# Changing an antibody against MalT

The target was MalT, a transcriptional regulator from Enterobacteriaceae, in a sequence that may cover just one domain: MDEVLDNVDARTRNFLLKSSLLRSMNDALIVRVTGEENGQMQLEEIERRGLFLQRMDDSGEWFRYHPLFGSFLRQRCQWELAVELPEIHRAAAESWMAQGFPSEAIHHALAAGDAKMLRDILLNHASGHV

The starting antibody Fv, with each chain numbered sequentially: VH: QVQLKQSDAELVKPGASVKISCKASGYNAQNHYLHWVKQKPEQGLDWIGYIIIVLDFAKYNEKFKDKVTLTADKSSSTASMHLNSLTSEDSAVYFCKRYGRGREYWGQGTTLTVSS VL: DILMTQSHKFMSTSVGDRVSITCKASQDIDSYVAWYQQKPGRSPKVLIYSASTRATGVPDRFTGSGSGTDFTLTISNVQSEDLTDYFCQQYLKSPSTFGVGTKLELK

The two are predicted to dock like this:
Amino acid sequence: MDEVLDNVDARTRNFLLKSSLLRSMNDALIVRVTGEENGQMQLEEIERRGLFLQRMDDSGEWFRYHPLFGSFLRQRCQWELAVELPEIHRAAAESWMAQGFPSEAIHHALAAGDAKMLRDILLNHASGHV
Amino acid sequence: QVQLKQSDAELVKPGASVKISCKASGYNAQNHYLHWVKQKPEQGLDWIGYIIIVLDFAKYNEKFKDKVTLTADKSSSTASMHLNSLTSEDSAVYFCKRYGRGREYWGQGTTLTVSS
Amino acid sequence: DILMTQSHKFMSTSVGDRVSITCKASQDIDSYVAWYQQKPGRSPKVLIYSASTRATGVPDRFTGSGSGTDFTLTISNVQSEDLTDYFCQQYLKSPSTFGVGTKLELK
Repeated sequence: MDEVLDNVDARTRNFLLKSSLLRSMNDALIVRVTGEENGQMQLEEIERRGLFLQRMDDSGEWFRYHPLFGSFLRQRCQWELAVELPEIHRAAAESWMAQGFPSEAIHHALAAGDAKMLRDILLNHASGHV
Repeated sequence: QVQLKQSDAELVKPGASVKISCKASGYNAQNHYLHWVKQKPEQGLDWIGYIIIVLDFAKYNEKFKDKVTLTADKSSSTASMHLNSLTSEDSAVYFCKRYGRGREYWGQGTTLTVSS
Repeated sequence: DILMTQSHKFMSTSVGDRVSITCKASQDIDSYVAWYQQKPGRSPKVLIYSASTRATGVPDRFTGSGSGTDFTLTISNVQSEDLTDYFCQQYLKSPSTFGVGTKLELK
């Protein structure tokens, strides 16, 4: 797995590390989290190159890494991008909430250490109980 | 079927502001983004930036950050580009576009003419 | 910003010929290149992305090649509808940037 990550270009390496923080990903999530101009195109390229990314559904909108590769990438991301992690998780939480997935957003808000964001997510989730 | 419908051509005076819109239909536009591109006659294309509709989140080419503001209306799946302090250098055709499943989709273009 | 240079603003050809349009990047962009066709008064249409991958619905007479800094769009068996403008684009590094275009004209 180290050989795979060491043999890709810097753009692909950065994409793999940042995207690994998402348990699953779509176009909007990936653009927000990685800053890529063309998220869907990059996801399709990663899949085509055999870098352990697979489609989750027939629509082709959702992707995930194989569990072992995903865990490896997350460990490397936490080590290499430690300073950036809170902002990346905050971006992920925003995108997950906007798409209607509060459980995923809570995970990222906790990982970011952002108590205000977590409180806002929980209040919005609770207000959906009538 | 995927469609990007842009607002009509505009003729405006120098110093004014204008809004150019792009309405997305035929797909789940909320979870995707739209790019904006400027084309002047006899010149190449300039990438302006993108906006993620569901987030109302924009990223800009530094060249345009003081000229352009991108916004989105989530409920209507409409992205808008606001240009301020217009000069003749802003006269161009402006396009919105997206990528999906091996294809690019472009709006029809909106011609902006800035004339005294 | 990465500069994309198309050295020929105009190129002359005949229907049925083979023509190659070139594009040079100011730095190594791997294969992160797209090629566009644009007819007068129309939106651009992507022909090739990833330097050599044809977009959906594009005729196989359009082929892309190259990597690094030097890229080529080749049109075999030129048709009359192909006599229009062609642009290259890099999308490796933000902001993405375009060549100024090459107009393909009848000889």

Nothing was tested at the bench, so all structures and effects on binding are model predictions.

Round 1. The changes were heavy Q30N + light D30N + light L92D. Heavy Gln30 had no steady contact, light Asp30 sat near the target's like-charged Asp9, and light Leu92 lay against target Arg11. For this trio, predicted binding was much stronger, and the design became the incumbent. Light Asp92 formed a salt bridge with Arg11, while both new asparagines only grazed the target. Removing a repulsion and adding an attraction probably helped, though no single change could take the credit.

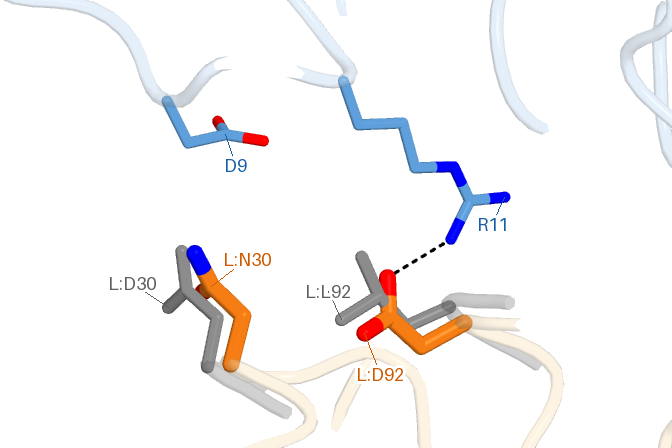
Light L92D and D30N beside target Asp9 and Arg11, with old side chains in gray, new ones in orange and target residues in blue. These views use one predicted model apiece and draw its polar contacts as dashes; the text counts only contacts that most of the models share.

Round 2. Heavy V54T replaced a CDR-H2 valine that rested on target Ala98. Carrying it, the antibody was predicted to bind less well than the incumbent. Threonine hardly reached Ala98, and heavy His32 lost its contacts with target Asp27. Threonine is about the size of valine but trades a methyl for a hydroxyl, which probably suited the nonpolar alanine less.

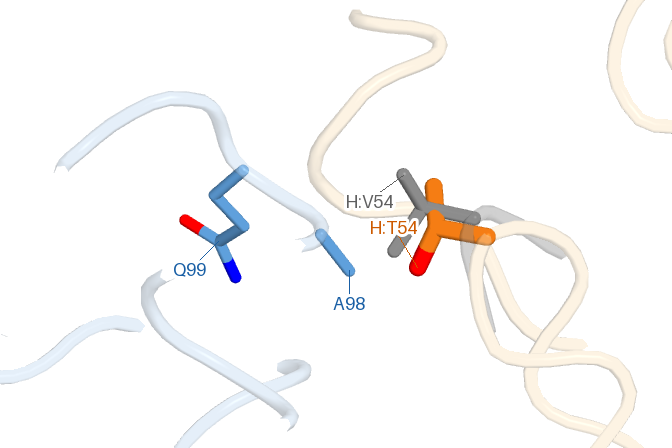
Heavy V54T with target Ala98 and Gln99.

Round 3. Heavy V54W put tryptophan in place of the same valine beside target Ala98. With this change, affinity was expected to fall steeply, and the incumbent stayed. The model could not place the complex with confidence, so there were no new contacts to read. The large ring may simply not have fitted against the target's helix.

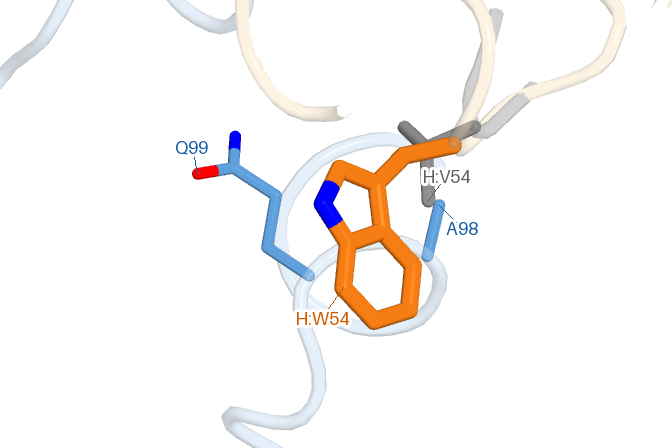
Heavy V54W with target Ala98 and Gln99.

Round 4. Light S31E changed a CDR-L1 serine with no steady target contact. It was likely a wash for predicted binding and was not kept. The glutamate came near the target's like-charged Glu45, and light Asp92 lost its salt bridge, while light Ser94 and Ser96 gained contacts with target Glu37. These shifts may have offset one another.

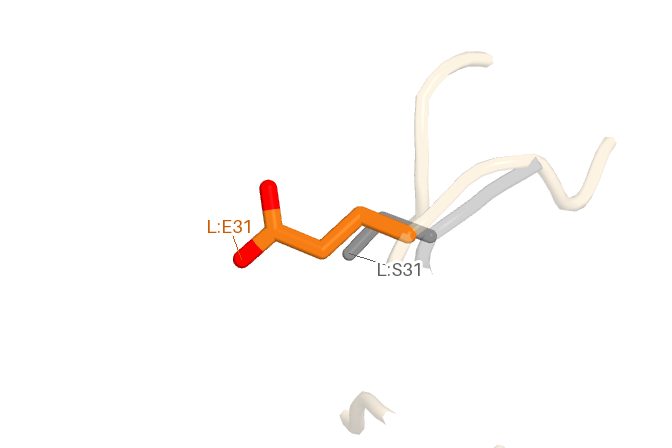
Light S31E, with no target residue close enough to be drawn.

Round 5. Heavy Y33S shortened a CDR-H1 tyrosine that lay against target Asp27 and Val31 and hydrogen-bonded to Asp27 and the backbone of Gly39. For Y33S, computed binding was stronger, making this the new incumbent. Serine bonded to Asp27 through both backbone and side chain. Heavy His32 let go of Asp27, while heavy Asn28 and Asn31 gained hydrogen bonds to target Glu61 and Gln99, respectively. The smaller residue probably let the loop settle more comfortably.

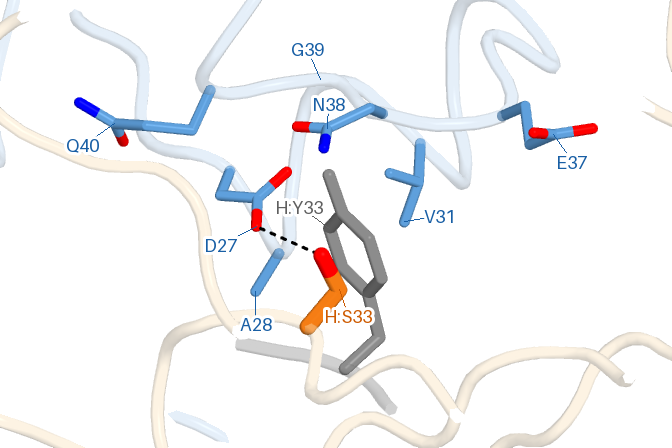
Heavy Y33S among target Asp27, Val31, Glu37, Asn38 and Gly39.

Round 6. Light Y49R replaced a framework tyrosine that leaned on target Met41. Carrying it, the antibody was about level with the incumbent in predicted binding, so tyrosine stayed. Arginine only brushed Met41, suggesting that this contact contributed little.

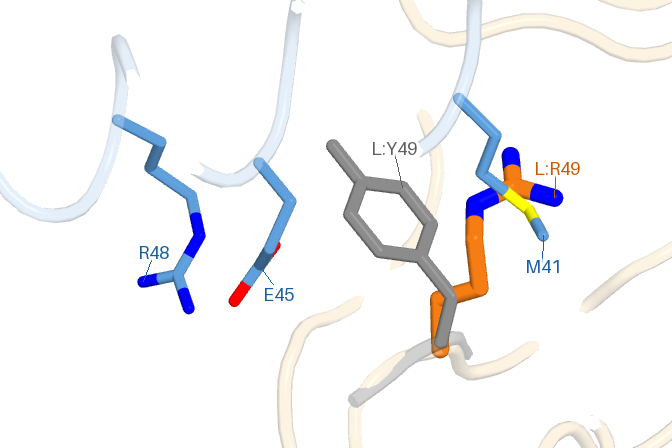
Light Y49R with target Met41, Glu45 and Arg48.

Round 7. Heavy G102S added a side chain to a CDR-H3 glycine whose backbone hydrogen-bonded to target Glu44. Affinity was expected to hold steady, and the change was not adopted. Serine kept the backbone bond and added one from its hydroxyl, but heavy Asn28 and Asn31 lost their bonds to the target. The local gain may have been cancelled elsewhere.

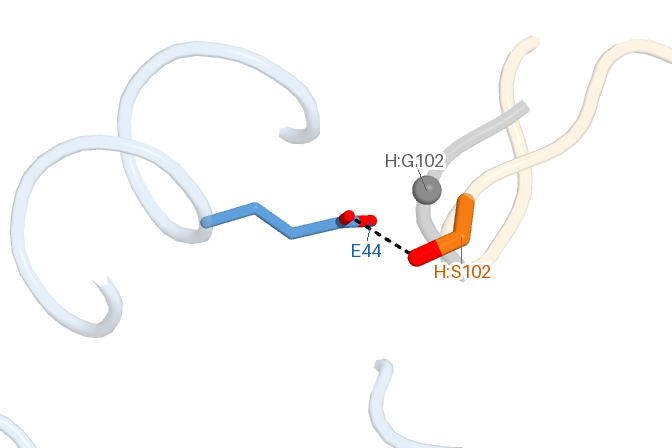
Heavy G102S with target Glu44.

Round 8. The changes were heavy Y99G + light Y91N + light D92N. Heavy Tyr99 lay across target Gln40, Met41 and Glu44. Light Tyr91 touched Met41 and bonded through its backbone to target Arg11, which light Asp92 by now only grazed. The set was likely neutral for modelled binding, and the incumbent stood. Heavy Gly99 made only faint contacts, light Asn91 kept the tyrosine's contacts, and light Asn92 still grazed Arg11. In this combination, neither ring nor the negative charge appeared essential.

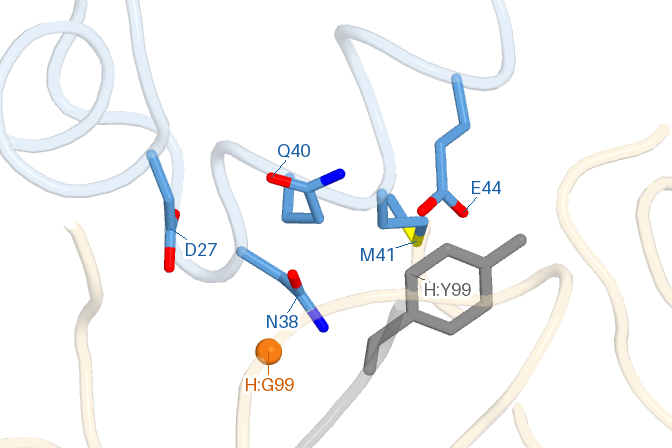
Heavy Y99G with target Asp27, Asn38, Gln40, Met41 and Glu44.

Round 9. The changes were heavy L55Q + heavy G100N + light S50F. Heavy Leu55 nestled against target Ala28, Arg32 and Ser95, heavy Gly100 skimmed Gln40 and Glu44, and light Ser50 hydrogen-bonded to Glu45. For this set, predicted binding was weaker, and it was dropped. Heavy Gln55 bonded to Arg32 and Ser95, heavy Asn100 bonded to Gln40, and light Phe50 merely lay against Glu45. Heavy Arg101 also came close to target Arg55. The new hydrogen bonds may not have repaid that repulsion and the loss of leucine's nonpolar surface, but the causes could not be separated.

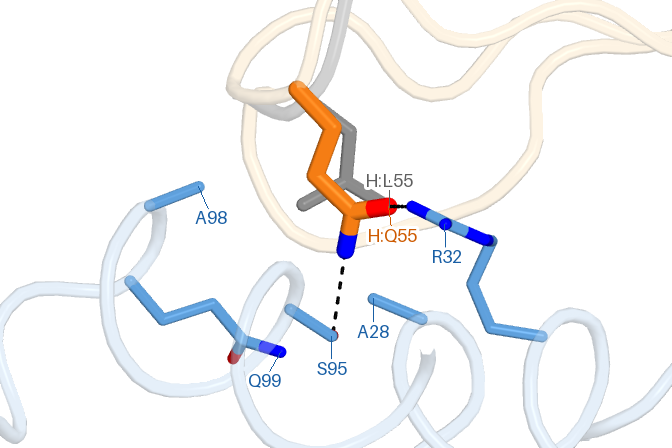
Heavy L55Q with target Ala28, Arg32, Ser95, Ala98 and Gln99.

Round 10. Heavy H35N replaced a histidine that rested against target Glu37 and Asn38. Carrying it, the antibody was essentially unchanged in computed binding, so histidine remained. Asparagine hydrogen-bonded to the backbone of Glu37 instead, apparently an even trade along this target loop.

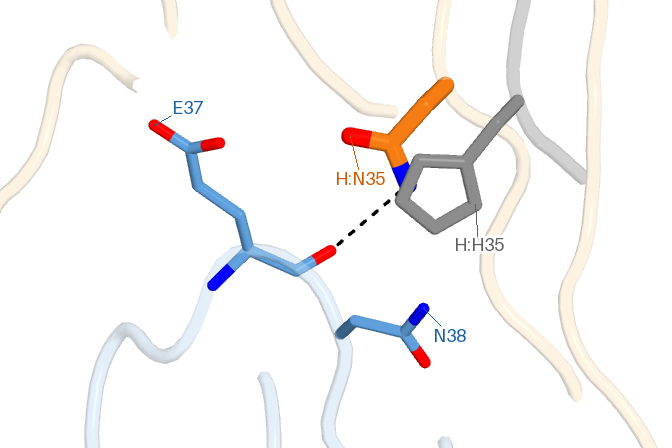
Heavy H35N with target Glu37 and Asn38.

Round 11. The changes were heavy Y99N + light T53S + light S96L. Heavy Tyr99 covered target Gln40, Met41 and Glu44, light Thr53 touched and hydrogen-bonded to Arg48, and light Ser96 bonded to Glu37 through backbone and side chain. With all three, affinity was expected to drop sharply, and the incumbent was retained. Heavy Asn99 bonded to Asn38 and touched Gln40, light Ser53 scarcely reached Arg48, and light Leu96 met Glu37 without hydrogen bonding. Since round 8 had tolerated losing Tyr99, a plausible culprit was leucine crowding a carboxylate it could not satisfy.

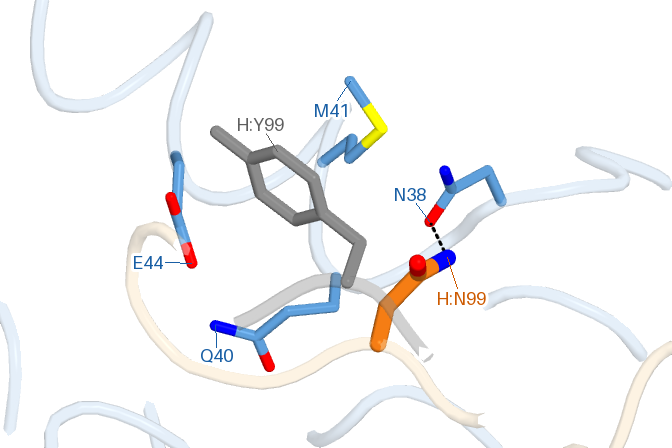
Heavy Y99N with target Asn38, Gln40, Met41 and Glu44.

Round 12. The changes were heavy H35N + heavy Y99F + light Y32Q. Heavy His35 touched target Glu37 and Asn38, and heavy Tyr99 touched Gln40, Met41 and Glu44. Light Tyr32 lay on Asp9 and Arg11 and hydrogen-bonded to Asp9 and Thr12. The combination was likely a wash by prediction and was not carried forward. Heavy Asn35 again bonded to the Glu37 backbone, heavy Phe99 kept the ring's contacts and added Asn38, and light Gln32 bonded to Arg11 and Gln42. Each replacement seemed to offer a comparable substitute.

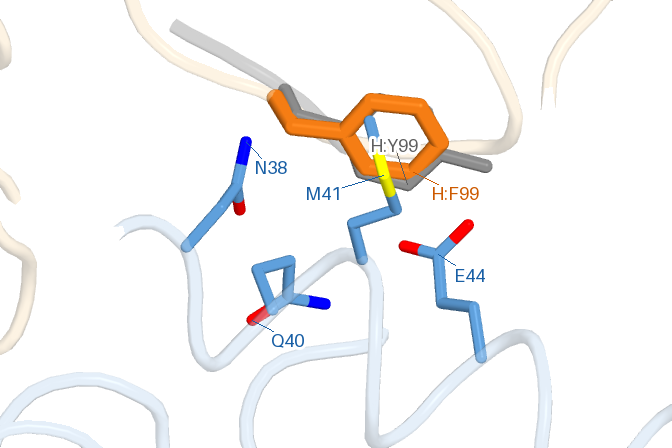
Heavy Y99F with target Asn38, Gln40, Met41 and Glu44.

Round 13. Light T53L replaced the CDR-L2 threonine that touched and hydrogen-bonded to target Arg48. For T53L, predicted binding was steady, and threonine stayed. Leucine still lay against Arg48 without the hydrogen bond, so that bond was probably dispensable.

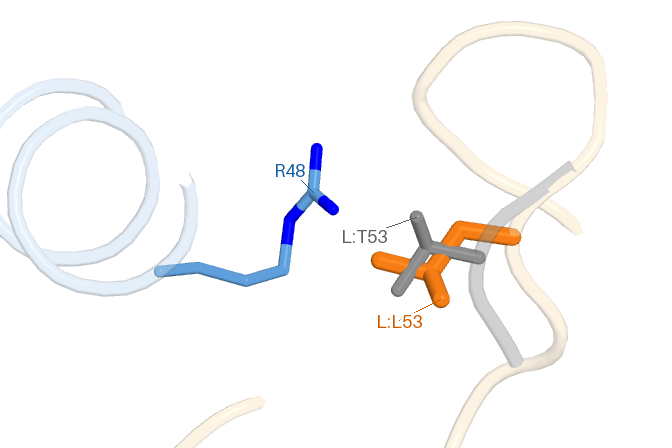
Light T53L with target Arg48.

Round 14. The changes were heavy S33K + light Y91F + light S94F. Heavy Ser33 hydrogen-bonded to target Asp27, light Tyr91 touched Met41 and bonded through its backbone to Arg11, and light Ser94 bonded to Glu37. Carrying these, the antibody was predicted to bind far more weakly than the incumbent, and they were discarded. Heavy Lys33 left Asp27 for Val31 and the backbone of Glu36 and Glu37. Light Phe91 kept only Met41, and light Phe94 touched Glu37 without bonding. Heavy His35 and Trp47 lost Glu37 too. Replacing small hydroxyl residues with bulky ones probably disrupted the fit, despite new salt bridges elsewhere, though no change was isolated.

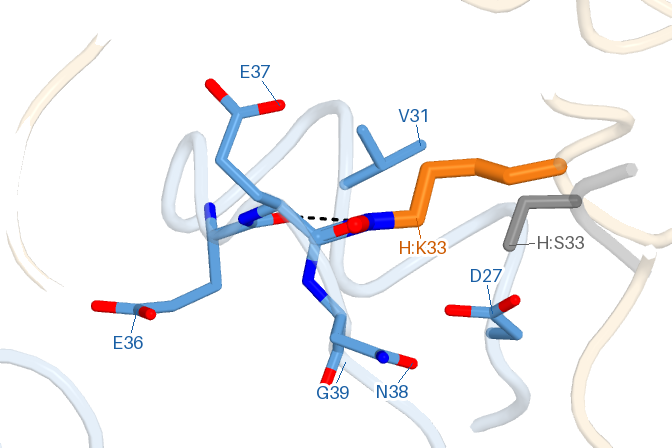
Heavy S33K with target Asp27, Val31, Glu36 and Glu37.

Round 15. Light S50R replaced the CDR-L2 serine that hydrogen-bonded to target Glu45. With arginine there, affinity was expected to stay about the same, and the incumbent held. The arginine formed a salt bridge with Glu45 but also pressed against target Arg49, so attraction and repulsion may have cancelled.

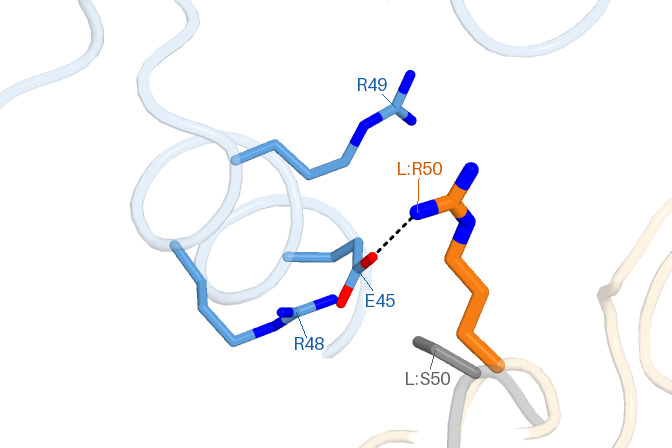
Light S50R with target Glu45, Arg48 and Arg49.

The best design overall came from round 5 and carried heavy Q30N + heavy Y33S + light D30N + light L92D. It was predicted to bind far better than the start, with a confidently modelled interface.

Its sequence was: VH: QVQLKQSDAELVKPGASVKISCKASGYNANNHSLHWVKQKPEQGLDWIGYIIIVLDFAKYNEKFKDKVTLTADKSSSTASMHLNSLTSEDSAVYFCKRYGRGREYWGQGTTLTVSS VL: DILMTQSHKFMSTSVGDRVSITCKASQDINSYVAWYQQKPGRSPKVLIYSASTRATGVPDRFTGSGSGTDFTLTISNVQSEDLTDYFCQQYDKSPSTFGVGTKLELK

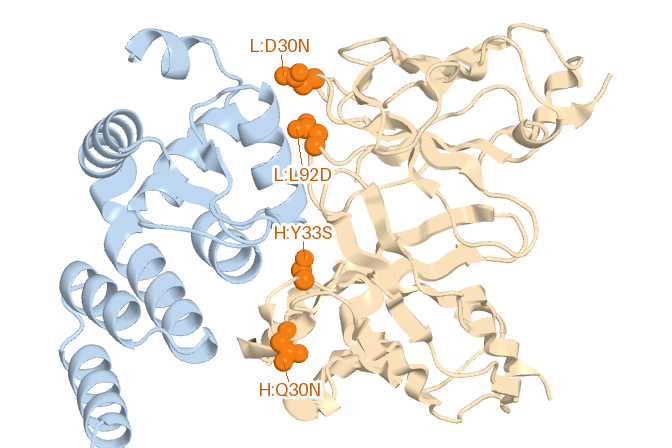
The whole final complex, with the target in pale blue, the antibody in pale orange and the side chains that differ from the start as orange spheres.

The predictions favored small hydrogen-bonding side chains at the target's Asp27 and Glu37. Serine at heavy 33, facing Asp27, was the only gain traced to a single change. Light Ser94 and Ser96 bonded to Glu37, flanked by heavy His35, Trp47 and Tyr50. Both sets that put a larger nonpolar residue at light 94 or 96 fared much worse, so those substitutions looked best avoided.

In CDR-H2, the predictions favored a compact nonpolar residue at heavy 54, near target Ala98 and Gln99, where valine beat both threonine and tryptophan. Heavy Ile52, Leu55 and Phe57 supplied further packing around target Ala28, Val31 and Arg32. Near target Asp9 and Arg11, the favored design had a neutral residue at light 30 and aspartate at light 92, though that salt bridge did not persist.

Heavy 35, 99 and 102 and light 32, 49, 50 and 53 each accepted a substitute in at least one design without a predicted gain. Extra hydrogen bonds or salt bridges were not enough in themselves, particularly where a new charge landed beside a like one.